Substitutions in a nanobody against BolA

The target is the cell division protein BolA from Pseudomonadota.

Target sequence: MDVAQVKQEIEMQLVGTQVFPSGEGCNFAVTVVGDVFADLTPVKKQQLVYGCLSQHIADGTIHALTIKAYTPQQWEKINA

Starting nanobody, numbered sequentially along the chain: QVQLVESGGGLVQAGGSLRLSCAASGFTSSIRFPRWYRQAPGKEREWVAAIDAYYGTEYYADSVKGRFTISRDNAKNTVYLQMNSLKPEDTAVYYCNVVSLNEGGSLEDYWGQGTQVTVSA

A model of the two together, with the target as the first chain:
Amino acid sequence: MDVAQVKQEIEMQLVGTQVFPSGEGCNFAVTVVGDVFADLTPVKKQQLVYGCLSQHIADGTIHALTIKAYTPQQWEKINA
Amino acid sequence: QVQLVESGGGLVQAGGSLRLSCAASGFTSSIRFPRWYRQAPGKEREWVAAIDAYYGTEYYADSVKGRFTISRDNAKNTVYLQMNSLKPEDTAVYYCNVVSLNEGGSLEDYWGQGTQVTVSA
């Protein structure tokens, strides 16, 4: 499994998000930006993204996944 | 001190059953995806089962579906693997694995010492 597949699986399931993936082997990190995260706690944002990849995390294809999830507004403030 | 301790392994005849336990201690955060792996002599370690501790969804390798059941007891912070209809090819050292998310968003990877399961013909 590569970073392009991780990005695609998240974006297909969380329509309207943009995913910036990184990683090597079975250890990945993603930054996910989208309106779907509005009004969610940090834990709920992470759970939403984990849900996109549950099978791969469970079977160890993705051994470790680090998640940063933002609304577009939050993302803009980081880049300001 | 963070620890994972497997138990319940042993020698059993084909067709028999065993129940493995993985007791977790010293964790300060929730355990999300406890997993079982096994390694037979001369083979690569292979994934066996996992449970999503948040949603309760169970996952199994094709080779064990219908024979093994993963479960957990949150009060005891323990994960179980019920192994039924055991076959000689199930002979291996069984390991539990936990990846824990700390408050800083970093993942920490833990492995137990393993418990031997031997299935005689």

Every structure and effect on binding here is a computed estimate, not an experimental measurement.

The first design combines A50→G and Y59→E in CDR2, and predicted binding is much weaker. Originally both residues rest against target A58, and Y59 also against target S54 and Q55. The variant cannot be placed reliably. Losing the methyl and the ring plausibly strips away this packing, though their effects cannot be separated.

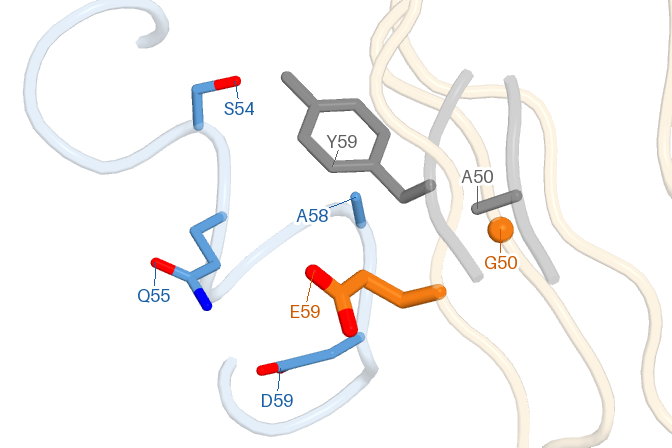
A50→G and Y59→E near target S54, Q55, A58 and D59, with old side chains gray, new ones orange and target residues blue. Throughout, dashed lines are the polar contacts of just the one model drawn; some don't hold up in repeat predictions, and the text doesn't count them.

Pairing Y54→T in CDR2 with L101→H in CDR3 decreases predicted affinity. Y54 had lain against target Q47, while L101 only grazed target Q46. The new binding geometry is uncertain, so either substitution could be responsible.

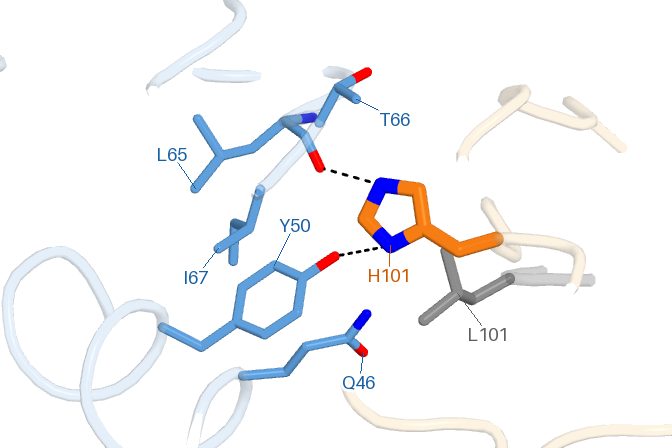
L101→H near target Q46, Y50, L65, T66 and I67.

With N97→G and D109→Q, both in CDR3, the nanobody is predicted to bind worse. D109 had hydrogen-bonded to target H63, which N97 just brushed. Disturbing that bond may matter, but there is no dependable model of the new complex to check.

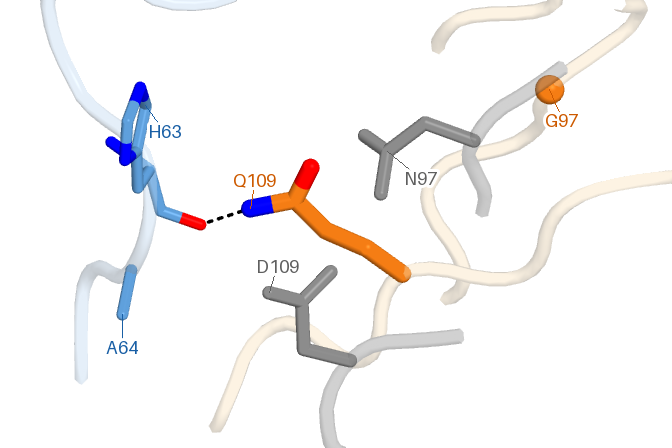
N97→G and D109→Q near target H63 and A64.

Next is R32→V in CDR1, and computed binding goes up. Valine gives up arginine's hydrogen bond to target Q47 but still sits against target Y50. Elsewhere, binder R35 loses its bonds to the backbone of target I62 and H63, while binder L101 settles against target Q46 and binder G105 forms a backbone hydrogen bond with target I67. A compact nonpolar group beside the tyrosine may let the loops seat better. This becomes the running best.

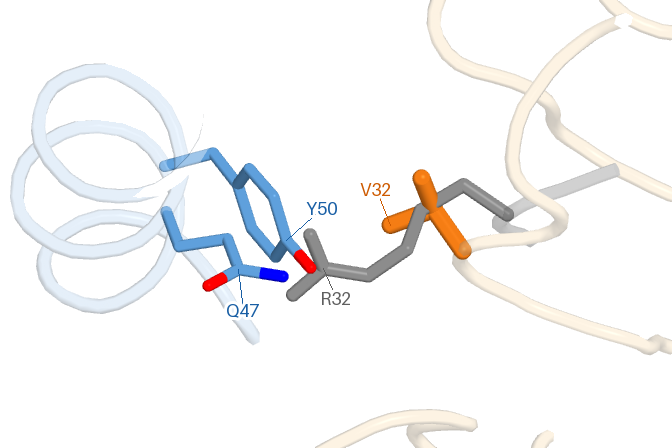
R32→V beside target Q47 and Y50.

On that background, Y54→W is computed to be unfavorable. The tyrosine now only skims target Q47, and tryptophan makes fuller contact with it. The contacts do not explain the loss, but they show that touching more need not help.

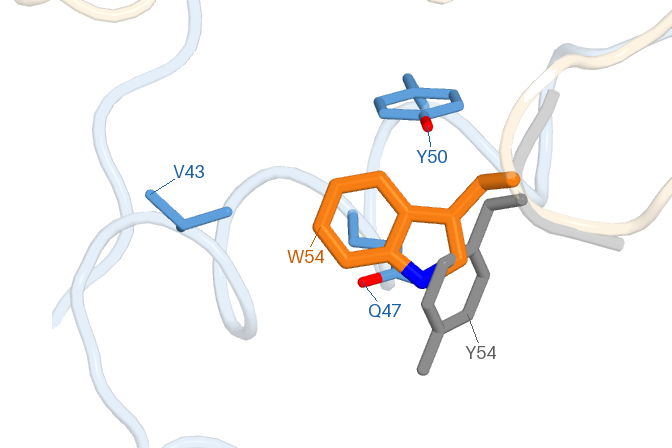
Y54→W near target V43, Q47 and Y50.

L101→T sharply decreases predicted affinity. Leucine lies along target Q46, whereas the shorter, more polar threonine hardly reaches that residue or target Y50. Binder L107 picks up contact with target Y50, apparently too little to replace leucine's reach.

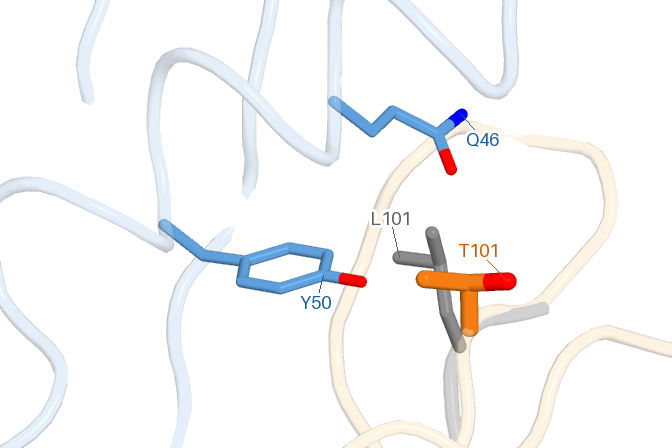
L101→T near target Q46 and Y50.

S106→Y in CDR3 leaves predicted binding about the same. Serine's hydrogen bond to target T66 gives way to ring packing against target A64 and T66, seemingly an even trade. The running best keeps serine.

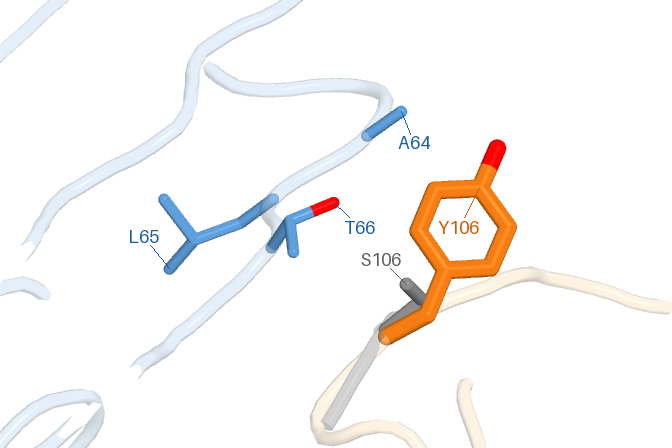
S106→Y beside target A64, L65 and T66.

With Y54→P, computed binding hardly moves. A faint touch on target Q47 is replaced by packing against target Y50. Binder F33 also meets that ring, and binder D52 gains a hydrogen bond to target S54. These additions bring no net gain and proline is not kept, but position 54 appears not to require an aromatic residue.

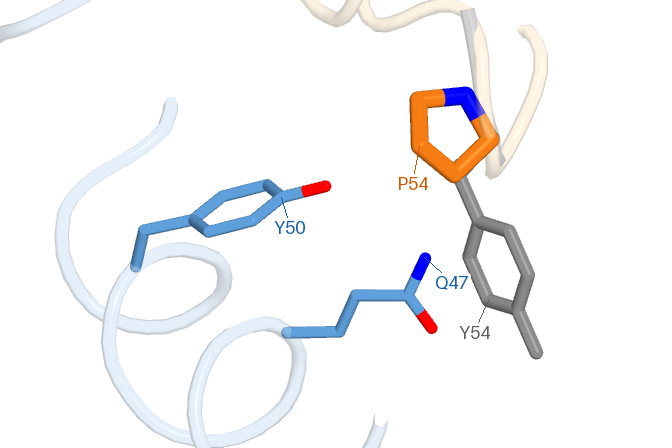
Y54→P near target Q47 and Y50.

The design with V99→W in CDR3 is predicted to bind far worse. Valine makes only light contact with target I57, and the tryptophan variant has no trustworthy placement. Probably the space is too small for an indole, so a light contact need not mean spare room.

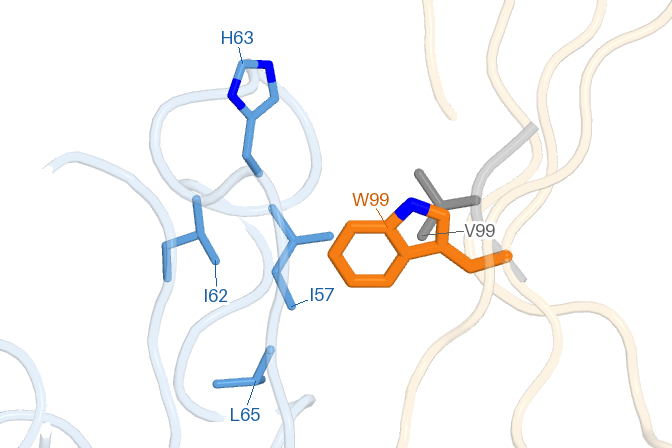
V99→W near target I57, I62, H63 and L65.

Predicted binding is much weaker with V32→T. Both side chains rest on target Y50, and binder F33 gains contact with it too, so lost contacts are not the explanation. Threonine has nearly valine's shape with a hydroxyl in place of a methyl, which suggests a cost for partly burying a polar group against the ring.

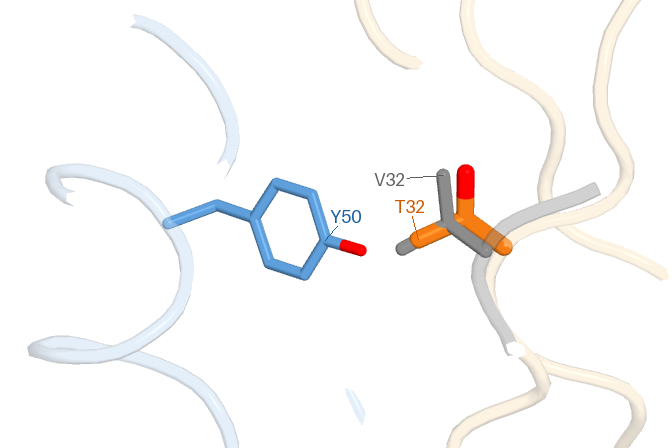
V32→T against target Y50.

When Y54→V is combined with D109→N, predicted affinity increases. V54 lightly touches target Y50 as well as Q47, and N109 grazes target H63 just as the aspartate did by this stage. Binder R35 gains a hydrogen bond to the backbone of target A58. Less bulk at 54 or removal of the charge at 109 could be responsible, but neither is tested alone. Both enter the running best.

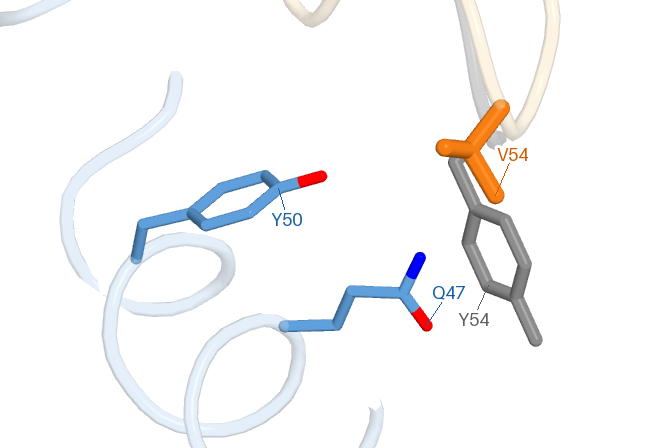
Y54→V near target Q47 and Y50.

G104→H in CDR3 makes no real difference to predicted affinity. Glycine lies loosely near target Q46, T66, I67 and K68, and histidine retains only marginal contact with target T66 and I67. Binder R35 loses its bond to target A58, and binder Y59 its packing on target S54, without evident cost. The imidazole seems to find no partner, and glycine stays.

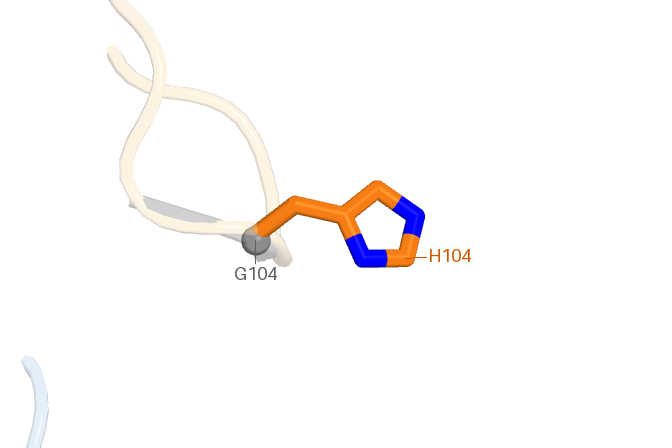
G104→H, with no target residue near enough to be drawn.

Computed binding goes down steeply for S106→T together with L107→I in CDR3. The hydrogen bond from 106 to target T66 survives, as does the backbone pairing of 107 with target L65. However, leucine's side chain contacts target I57 and L65, while isoleucine contacts target Y50 and L65. Losing target I57 may be the cost, though branching close to the backbone at either position could also strain the loop.

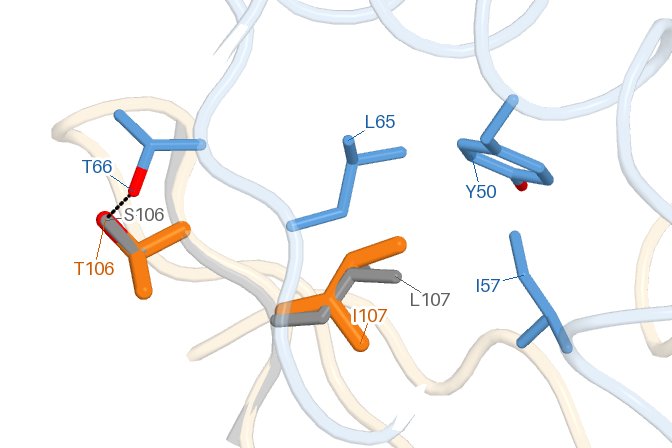
S106→T and L107→I near target Y50, I57, L65 and T66.

F33→I in CDR1 is computed to be strongly unfavorable. Phenylalanine covers target S54, I57 and A58, and isoleucine exchanges the serine contact for target Y50. The shorter, branched side chain may fit this helix face poorly despite being hydrophobic.

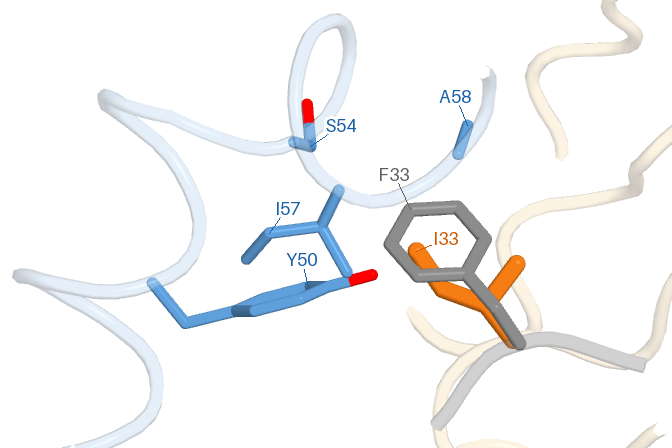
F33→I against target Y50, S54, I57 and A58.

A design pairing S106→G with L107→I is predicted to bind much worse, and its position on the target is unresolved. Glycine cannot make serine's side-chain bond to target T66, and leucine's fit against target I57 and L65 is altered again. Isoleucine is common to both pairs tried here, which casts suspicion on it without isolating it.

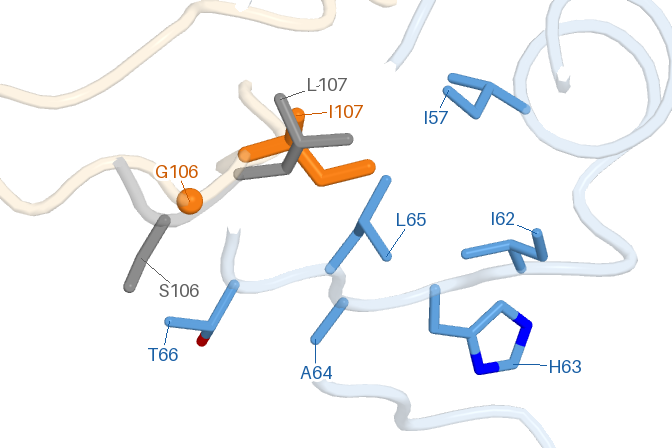
S106→G and L107→I near target I57, H63, L65 and T66.

With V32→P, predicted affinity decreases greatly. Valine had rested on target Y50, and no convincing complex emerges with proline. Although nonpolar, proline restricts the backbone and lacks an amide hydrogen, so it may distort CDR1.

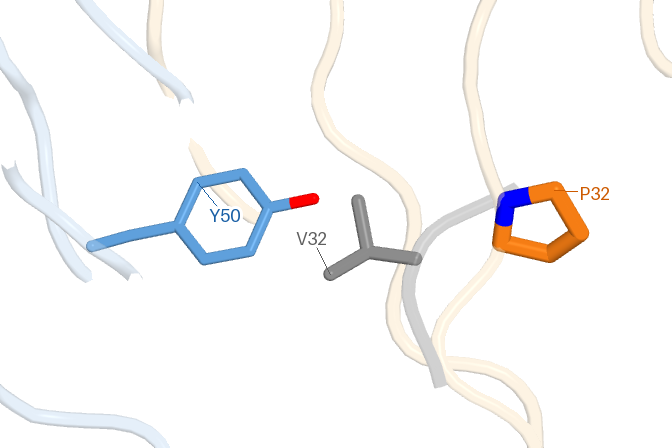
V32→P beside target Y50.

G105→Y in CDR3 makes predicted binding far weaker. Glycine pairs its backbone with that of target I67, and the variant's placement is uncertain. Such a close approach probably leaves no room for a ring, or needs backbone angles that glycine adopts most easily.

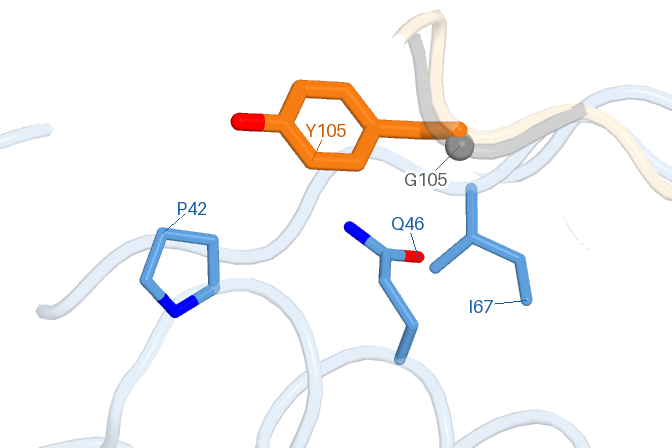
G105→Y near target P42, Q46 and I67.

For F33→M, computed binding goes up. Methionine keeps phenylalanine's contacts with target S54 and A58 and trades target I57 for Y50. That tyrosine also gains hydrogen bonds with binder D52 and the backbone of binder V32, while binder Y59 loses some packing on target S54. Isoleucine reached target Y50 too, so the advantage more likely comes from a flexible, unbranched chain that keeps target S54 covered and lets its neighbors close in. M33 joins the running best.

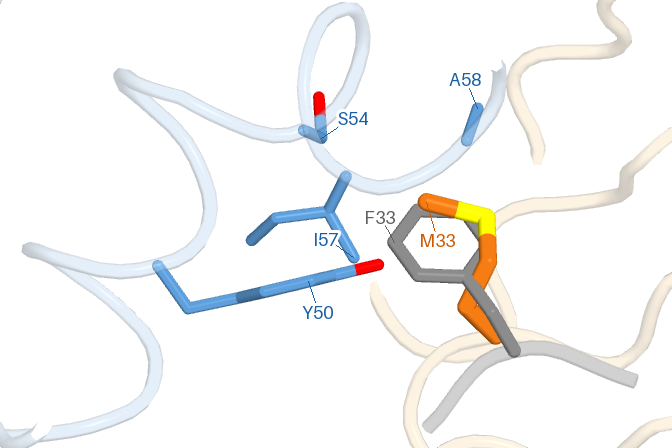
F33→M against target Y50, S54, I57 and A58.

Y59→Q is computed to be very unfavorable. Tyrosine hydrogen-bonds to target S54 and lies across target Q55 and A58, whereas glutamine retains only the target Q55 contact. The ring and its hydroxyl seem to do work that a flexible amide cannot, consistent with the earlier design containing glutamate here.

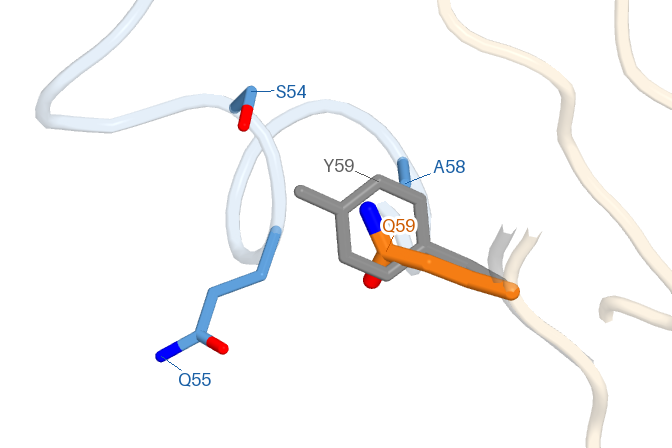
Y59→Q near target S54, Q55 and A58.

The best design overall carries R32→V, F33→M, Y54→V and D109→N. It is predicted to bind far better than the starting nanobody, and its interface is modelled with confidence.

Final sequence: QVQLVESGGGLVQAGGSLRLSCAASGFTSSIVMPRWYRQAPGKEREWVAAIDAVYGTEYYADSVKGRFTISRDNAKNTVYLQMNSLKPEDTAVYYCNVVSLNEGGSLENYWGQGTQVTVSA

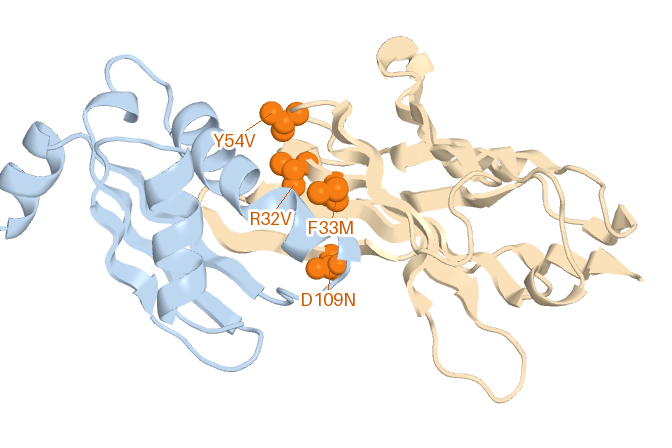
The final complex, with the target pale blue, the binder pale orange and side chains that differ from the start as orange spheres.

The predictions favor a binder that covers the helical surface from target Q46 to D59 with well-fitted, largely nonpolar side chains. Around target Y50, S54 and A58, that means valine at binder position 32, flexible methionine at 33 and tyrosine at 59. Valine at 54 fits too, though its benefit is tied to N109. Binder R35, W47 and D52 add hydrogen bonds and packing on this face, but were never varied.

In CDR3, the predictions favor backbone pairing with the strand from target L65 to K68, with glycine at binder position 105 and, less certainly, leucine at 107. They also prefer a modest side chain at 99 beside target I57 and leucine at 101 against target Q46. Binder positions 104 and 106 tolerate histidine and tyrosine respectively, without gain. The changes to avoid in the binder are added bulk at 54, 99 or 105, threonine at 32 or 101, proline at 32, isoleucine at 33 and loss of the ring at 59.